Target, a Caudovirales tail fiber assembly protein from Morganellaceae (possibly a single domain of it): MPPIGKILSSGEDGLPCWEDPPPPTKEELISIAEIQRKQFISLANKEITPLADAVELDIATDEETLLFKEWKKYRVMLNRVDTSKAPGIDWPIQPLS

Starting binder, an antibody Fv: VH: EVQLQESGPGLVKPGGSLSLSCAASGFTFSSYSMSWVRQTPERGLEWVAYISSDGSGSYAPSTVKGRFTVSRDNAKNTLYLQMNSLTSEDTAVYYCAAASFSMGFAIAYWGQGTLVTVSS VL: DIQMTQSPASLSASVGDRVTITCRASENISTFLAWYQQKPGKSPKLLVYNVILLEEGVPSRFSGSGSGTDFSLTISSLQPEDFATYYCQHTLSWPWTFGSGTKLEIK

The site combined a proline-rich loop (Asp20 to Pro24), a helical surface running from Glu28 to Leu43, and a later loop bearing Pro87, Trp91 and Gln94. Binder residues are prefixed H: or L: for the heavy or light chain, and target residues have no prefix. Numbering runs sequentially along each chain rather than by an antibody scheme.

At the outset, the heavy chain's CDR-H2 met the proline-rich loop and CDR-H3 lay against the helix, while the light chain reached all three regions. At each step a script made one or more replacements in the best design so far, called the reference. All structures and binding outcomes here were predictions, with no laboratory measurement behind them.

Following H:Tyr50Trp + H:Tyr59Asn + H:Ser102Asp in the first step, predicted binding was greatly reduced. The variant could not be placed reliably on the target. In the reference, H:Tyr50 had rested on Pro23, and H:Tyr59 had lain along Asp20 to Pro23, hydrogen bonding to the backbone of Asp20 and Pro21. H:Ser102 had touched Ile35 and bonded to Gln39 through its backbone. Aromatic rings stack well on prolines, so disturbing the tyrosines was a plausible cause, though the replacements could not be separated.

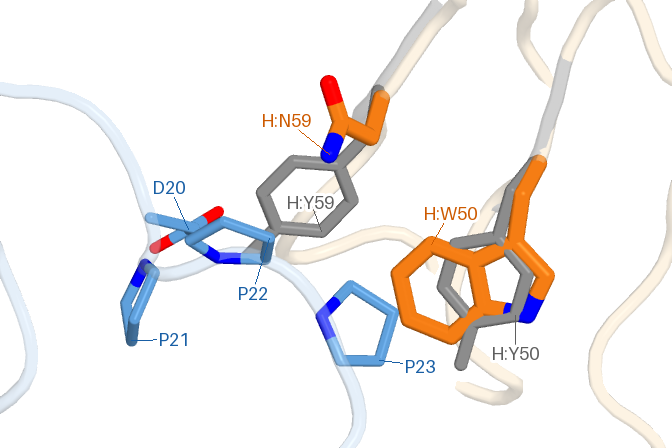
H:Tyr59Asn and H:Tyr50Trp overlaid on the reference pose beside Asp20 to Pro23, with old side chains gray, new ones orange and target residues blue. These views use one predicted model apiece and draw its polar contacts as dashes; the text follows the consensus of the predictions, so the two can differ.

In the H:Ser56Tyr + H:Tyr59Lys + L:Phe32Tyr variant, modelled recognition of the target was much poorer. No dependable pose emerged. H:Ser56 had only grazed Asp20, and L:Phe32 in CDR-L1 had leaned on Leu29 and Ile32. Lysine at H:59 might complement Asp20 in charge, but it offers no flat face to the prolines, which may have contributed.

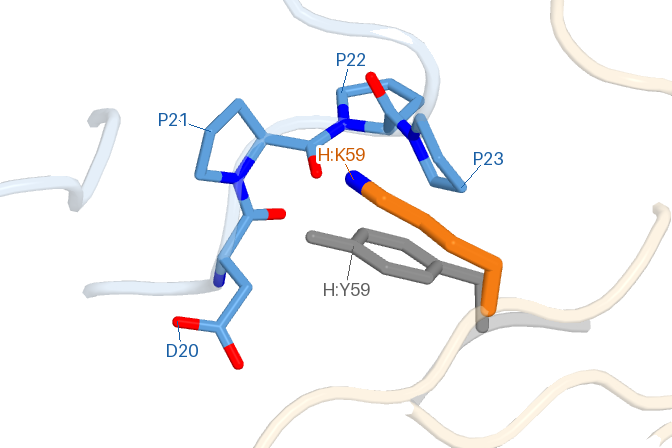
H:Tyr59Lys overlaid on the reference pose beside Asp20, Pro21, Pro22 and Pro23.

Carrying H:Ser102Asp alone, the binder formed a predicted interaction that roughly matched that of the reference. Aspartate kept both the contact with Ile35 and the hydrogen bond to Gln39. That bond came from the binder's backbone, which probably explained the tolerance. The replacement was not retained here, but the result pointed to the tyrosine replacements as the likelier trouble in the first step.

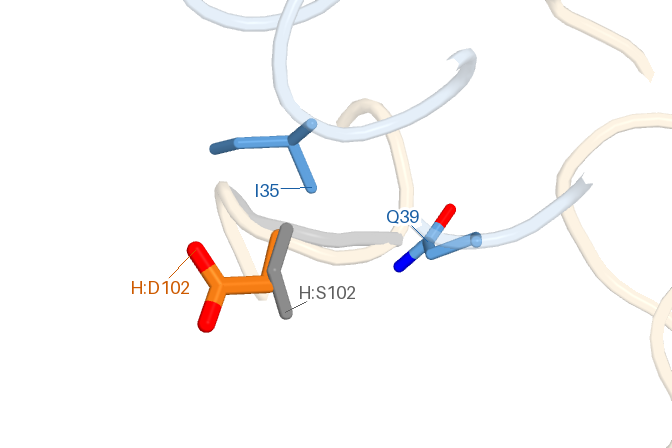
H:Ser102Asp with Ile35 and Gln39.

Per the model, binding after H:Tyr59Asn + L:Phe32Ile + L:Tyr49Thr moved sharply downward from the reference. The position of the binder was left uncertain. Three aromatic rings had gone: one along the proline-rich loop, one against Leu29 and Ile32, and that of the framework residue L:Tyr49, which had just brushed Gln39. Asparagine can hydrogen bond but is probably too short to cover the loop as H:Tyr59 did, although no single replacement could be blamed.

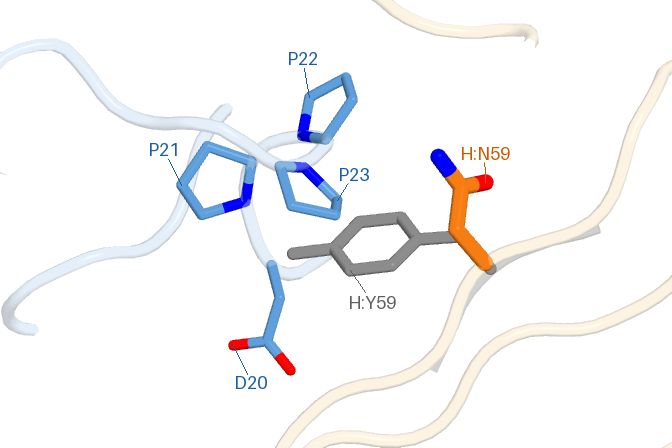
H:Tyr59Asn overlaid on the reference pose next to Asp20 to Pro23.

Following L:Phe32Tyr by itself, computed binding to the target was reduced. The ring still met Leu29 and Ile32, and the tyrosine added a hydrogen bond to the backbone of Leu29. The contacts therefore did not explain the decline. One possibility was that burying a hydroxyl beside these hydrophobic residues cost more than the new bond repaid.

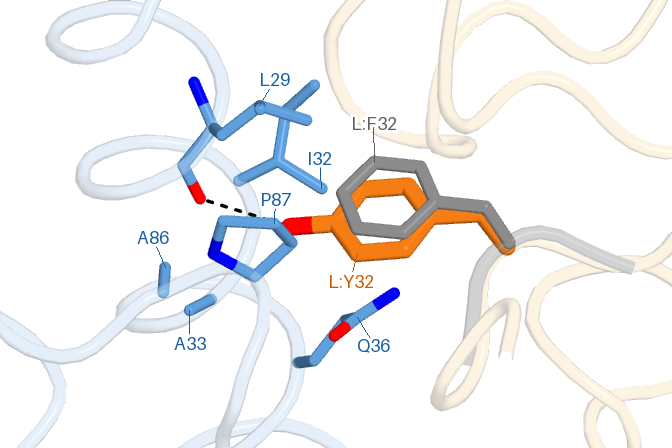
L:Phe32Tyr among Leu29, Ile32, Gln36 and Pro87.

In the H:Phe101Tyr + H:Phe105Asn + L:Leu92His variant, predicted recognition was far poorer. The model settled on no trustworthy arrangement. In CDR-H3, H:Phe101 had covered Glu28, Ser31, Ile32 and Ile35, and H:Phe105 had bridged Pro24 and Ile32. In CDR-L3, L:Leu92 had sat against Pro87. Each replacement added polarity at a largely nonpolar contact, a plausible shared reason for the loss.

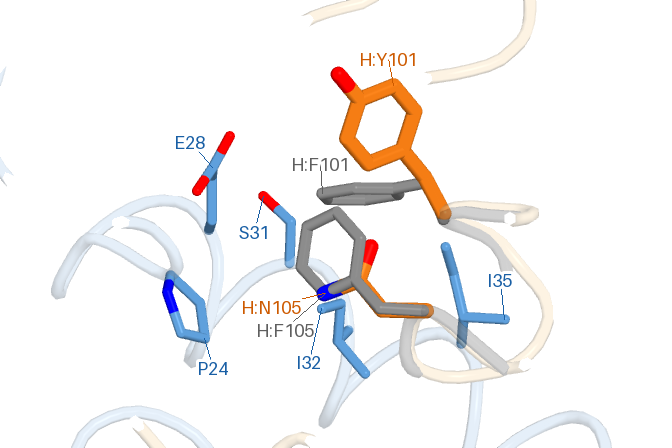
H:Phe101Tyr and H:Phe105Asn overlaid on the reference pose with Pro24, Glu28, Ser31, Ile32 and Ile35.

Carrying H:Tyr50Leu + H:Ser58Ile + H:Phe105Arg, the binder was expected to interact far more weakly than the reference. It could not be docked with any certainty. H:Ser58 had made no lasting contact, so suspicion fell on the rings removed from Pro23 and from Pro24 and Ile32. Arginine at H:105 would bring a charge onto a hydrophobic patch, and nearby Glu28 apparently offered no rescue.

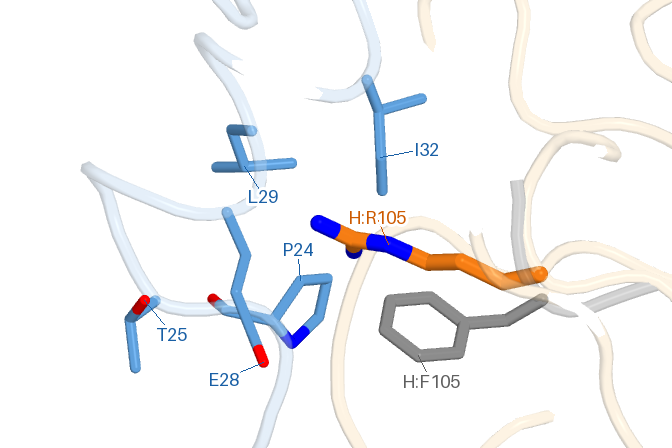
H:Phe105Arg overlaid on the reference pose near Pro24, Glu28, Leu29 and Ile32.

Per the model, binding after L:Thr31Val moved upward relative to the reference. Threonine at this CDR-L1 position had hydrogen bonded to Gln36 while touching Phe40 and Trp91. Valine, nearly the same shape but with a methyl in place of the hydroxyl, gave up the bond and kept both aromatic neighbours. Elsewhere, H:Tyr59 lost its close fit against Pro21, and L:Ser30 lost its bond to the backbone of Pro87. The gain despite these losses suggested that Phe40 and Trp91 preferred a wholly nonpolar partner. This variant became the reference.

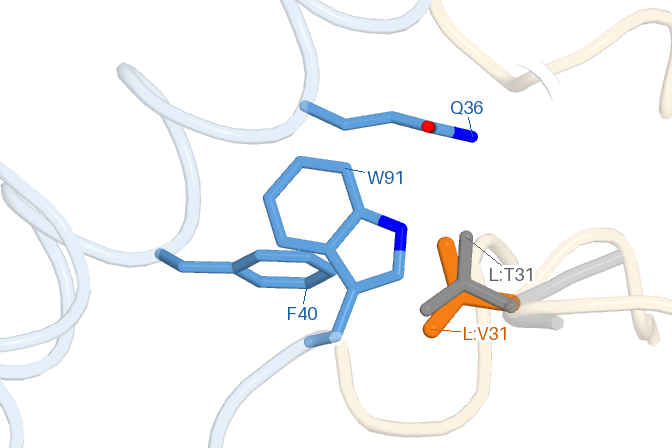
L:Thr31Val with Gln36, Phe40 and Trp91.

Following L:Thr91Trp, predicted binding was reduced. Threonine in CDR-L3 had scarcely reached Pro24, whereas tryptophan pressed against Ile32. L:Phe32 lost Ile32 and met Gln36 and Pro87 instead, H:Ser102 lost Ile35, and H:Tyr59 regained Pro21. The large ring seemed to compete with its neighbours for a helical surface that was already well covered.

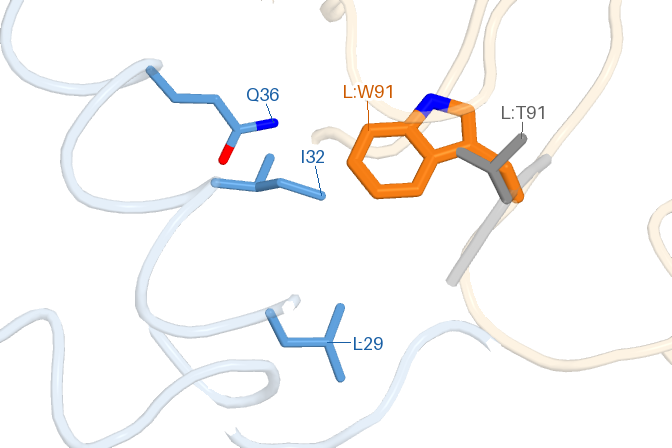
L:Thr91Trp near Leu29, Ile32 and Gln36.

In the H:Ala99Leu + H:Ser102Asp + L:Phe32Leu variant, computed recognition of the target was better. H:99 made no persistent target contact as either residue, and H:Asp102 kept the serine's contacts with Ile35 and Gln39. L:Leu32 only skimmed Leu29, Ile32 and Gln36, a lighter touch than that of phenylalanine, while the bond from L:Ser30 to the Pro87 backbone returned. These contacts did not clearly account for the gain. Since H:Ser102Asp had been neutral earlier, one or both leucines may have helped the binder's loops settle, but neither was tested alone. All three replacements passed into the new reference.

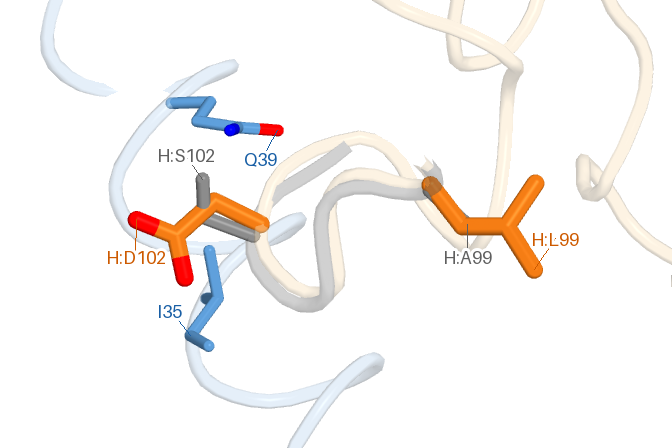
H:Ser102Asp and H:Ala99Leu, shown with Ile35 and Gln39.

Carrying H:Tyr50Gly + H:Phe101Val + L:Ile52Val, the binder formed a modelled interaction much weaker than that of the reference. Glycine left Pro23, and H:Val101 retained only a faint touch on Ile32 from the phenylalanine's broad helical contact. L:Val52 in CDR-L2 kept Phe40 and Gln94 but no longer reached Leu43. The binder also shifted, bringing H:Lys65 against Trp18 and separating H:Phe105 from Glu28 and L:Trp96 from Pro23. Shrinking these side chains together probably removed too much of the surface that held it in place.

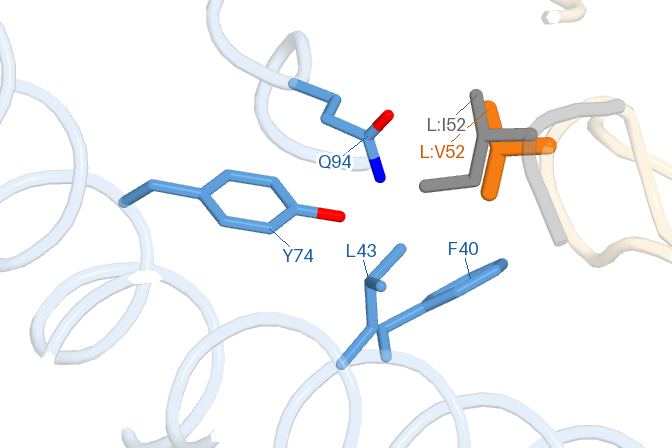
L:Ile52Val with Phe40, Leu43, Tyr74 and Gln94.

Per the model, binding after H:Tyr59Leu + H:Gly104Asp + L:Asn50Phe moved steeply downward. No credible complex was obtained. Leucine could not reproduce the tyrosine's side-chain hydrogen bonding to the loop backbone, and aspartate put a charge where H:Gly104 had passed close to Ile32. L:Asn50 had bonded to Gln36 and Gln39 while touching Phe40, and phenylalanine has no amide to pair with those glutamines. Any of these could have mattered.

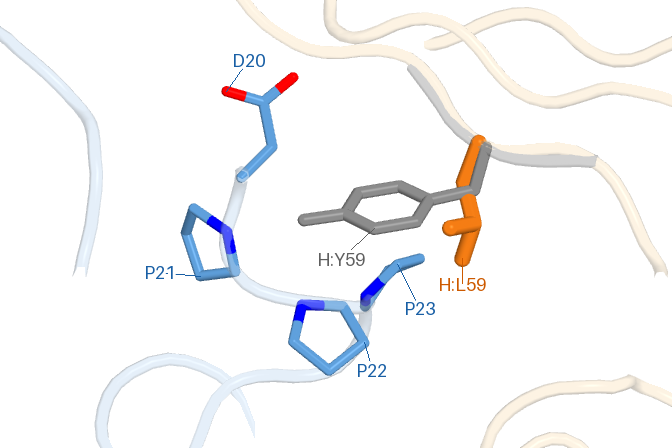
H:Tyr59Leu overlaid on the reference pose alongside Asp20 to Pro23.

Following H:Tyr50Glu alone, predicted binding was severely reduced. The variant had no well-defined position on the target. This step isolated H:50, whose target contact had been Pro23. A carboxylate is a poor substitute for a ring against proline, and the result suggested that even a small contact could be important.

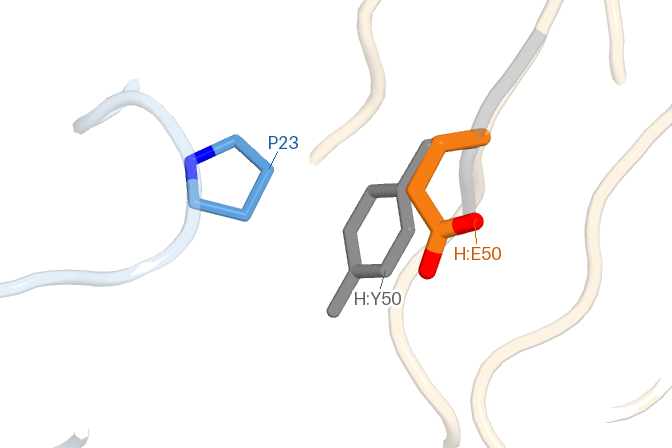
H:Tyr50Glu overlaid on the reference pose beside Pro23.

In the H:Tyr50Asp variant, modelled recognition was poorer. A pose survived, but the short aspartate hardly reached Pro23. Both acidic replacements were thus consistent with a need for the tyrosine's broad ring, although the contacts did not show why aspartate did less harm than glutamate.

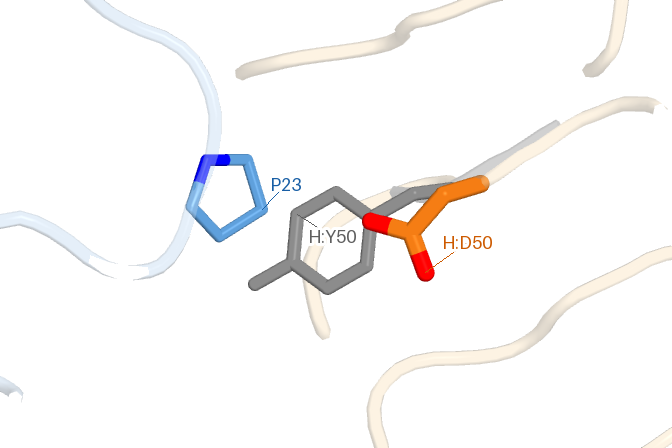
H:Tyr50Asp with Pro23.

Carrying H:Ser33Ala + L:Val51Ala + L:Trp96Phe, the binder formed a predicted interaction about equal to that of the reference. Neither H:33 nor L:51 held a steady target contact before or after. In CDR-L3, L:Trp96 had touched Pro23 and Pro24, and phenylalanine kept only Pro24. A smaller aromatic ring appeared adequate in this combination, and the reference stayed unchanged.

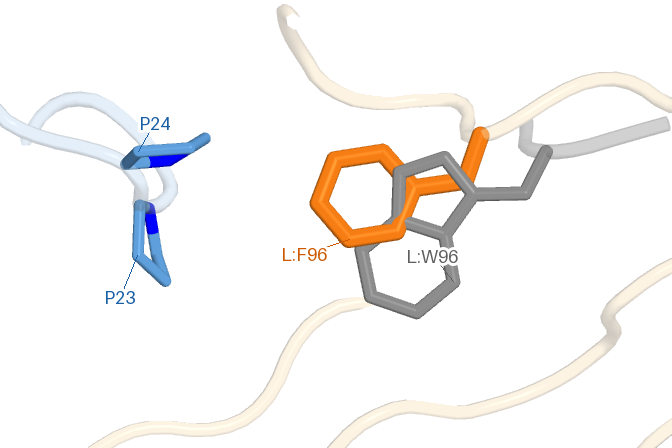
L:Trp96Phe with Pro23 and Pro24.

Per the model, binding after L:Thr91Ser moved neither up nor down to any clear degree. Serine, like threonine, lay at the edge of reach of Pro24. The contact of H:Phe105 with Glu28 and the bond from L:Ser30 to Pro87 both disappeared without evident cost. Together with the tryptophan result, this suggested that L:91 mainly needed to stay small. The replacement was not kept.

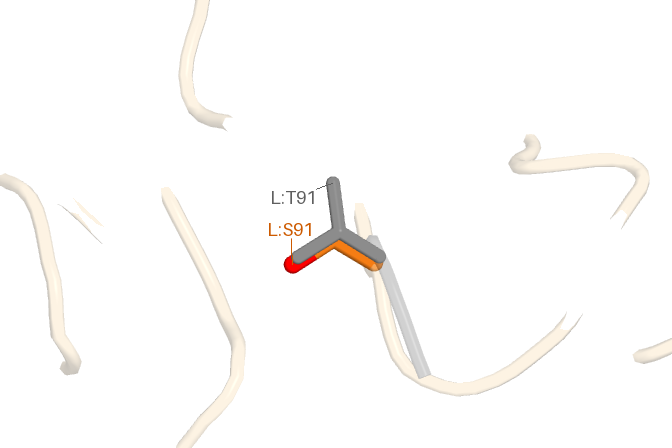
L:Thr91Ser, with no target residue near enough to be drawn.

The best design overall carried L:Thr31Val + H:Ala99Leu + H:Ser102Asp + L:Phe32Leu. It was predicted to bind far better than the starting Fv, and its interface was modelled with confidence.

Final sequences: VH: EVQLQESGPGLVKPGGSLSLSCAASGFTFSSYSMSWVRQTPERGLEWVAYISSDGSGSYAPSTVKGRFTVSRDNAKNTLYLQMNSLTSEDTAVYYCAALSFDMGFAIAYWGQGTLVTVSS VL: DIQMTQSPASLSASVGDRVTITCRASENISVLLAWYQQKPGKSPKLLVYNVILLEEGVPSRFSGSGSGTDFSLTISSLQPEDFATYYCQHTLSWPWTFGSGTKLEIK

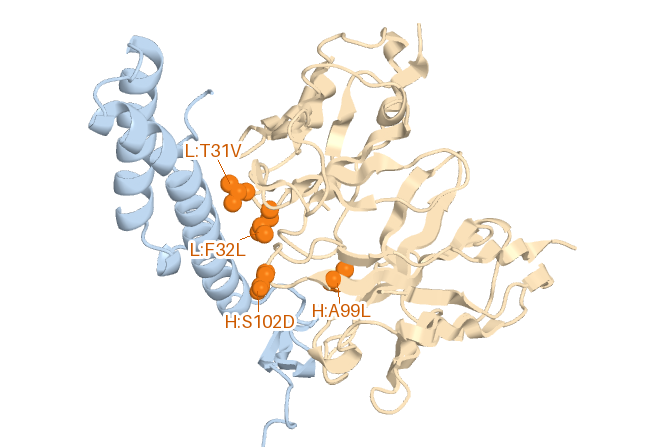
The whole final complex, with the target pale blue, the binder pale orange and the side chains that differ from the start as orange spheres.

The predictions favored aromatic rings against the proline-rich loop, with H:Tyr50 on Pro23 and H:Tyr59 along the loop and bonded to its backbone. Along the helix they favored keeping H:Phe101 and H:Phe105 around Ile32, and nonpolar side chains at L:52 and L:53 against Phe40 and Leu43, with L:Asn50 pairing with Gln36 and Gln39. Among these, only H:50 was tested alone, and L:53 was never varied. The clearest single gain came from a small, wholly nonpolar residue at L:31, beside Phe40 and Trp91.

There was latitude for serine or aspartate at H:102, serine or threonine at L:91 and, in one combination, phenylalanine at L:96. Leucines at H:99 and L:32 were favored only as part of a group. The predictions weighed against acidic residues at H:50, bulk at L:91, tyrosine at L:32, and combinations that stripped rings from the prolines or the helix. On this largely hydrophobic site, a well-fitted nonpolar surface appeared to count for more than an extra hydrogen bond.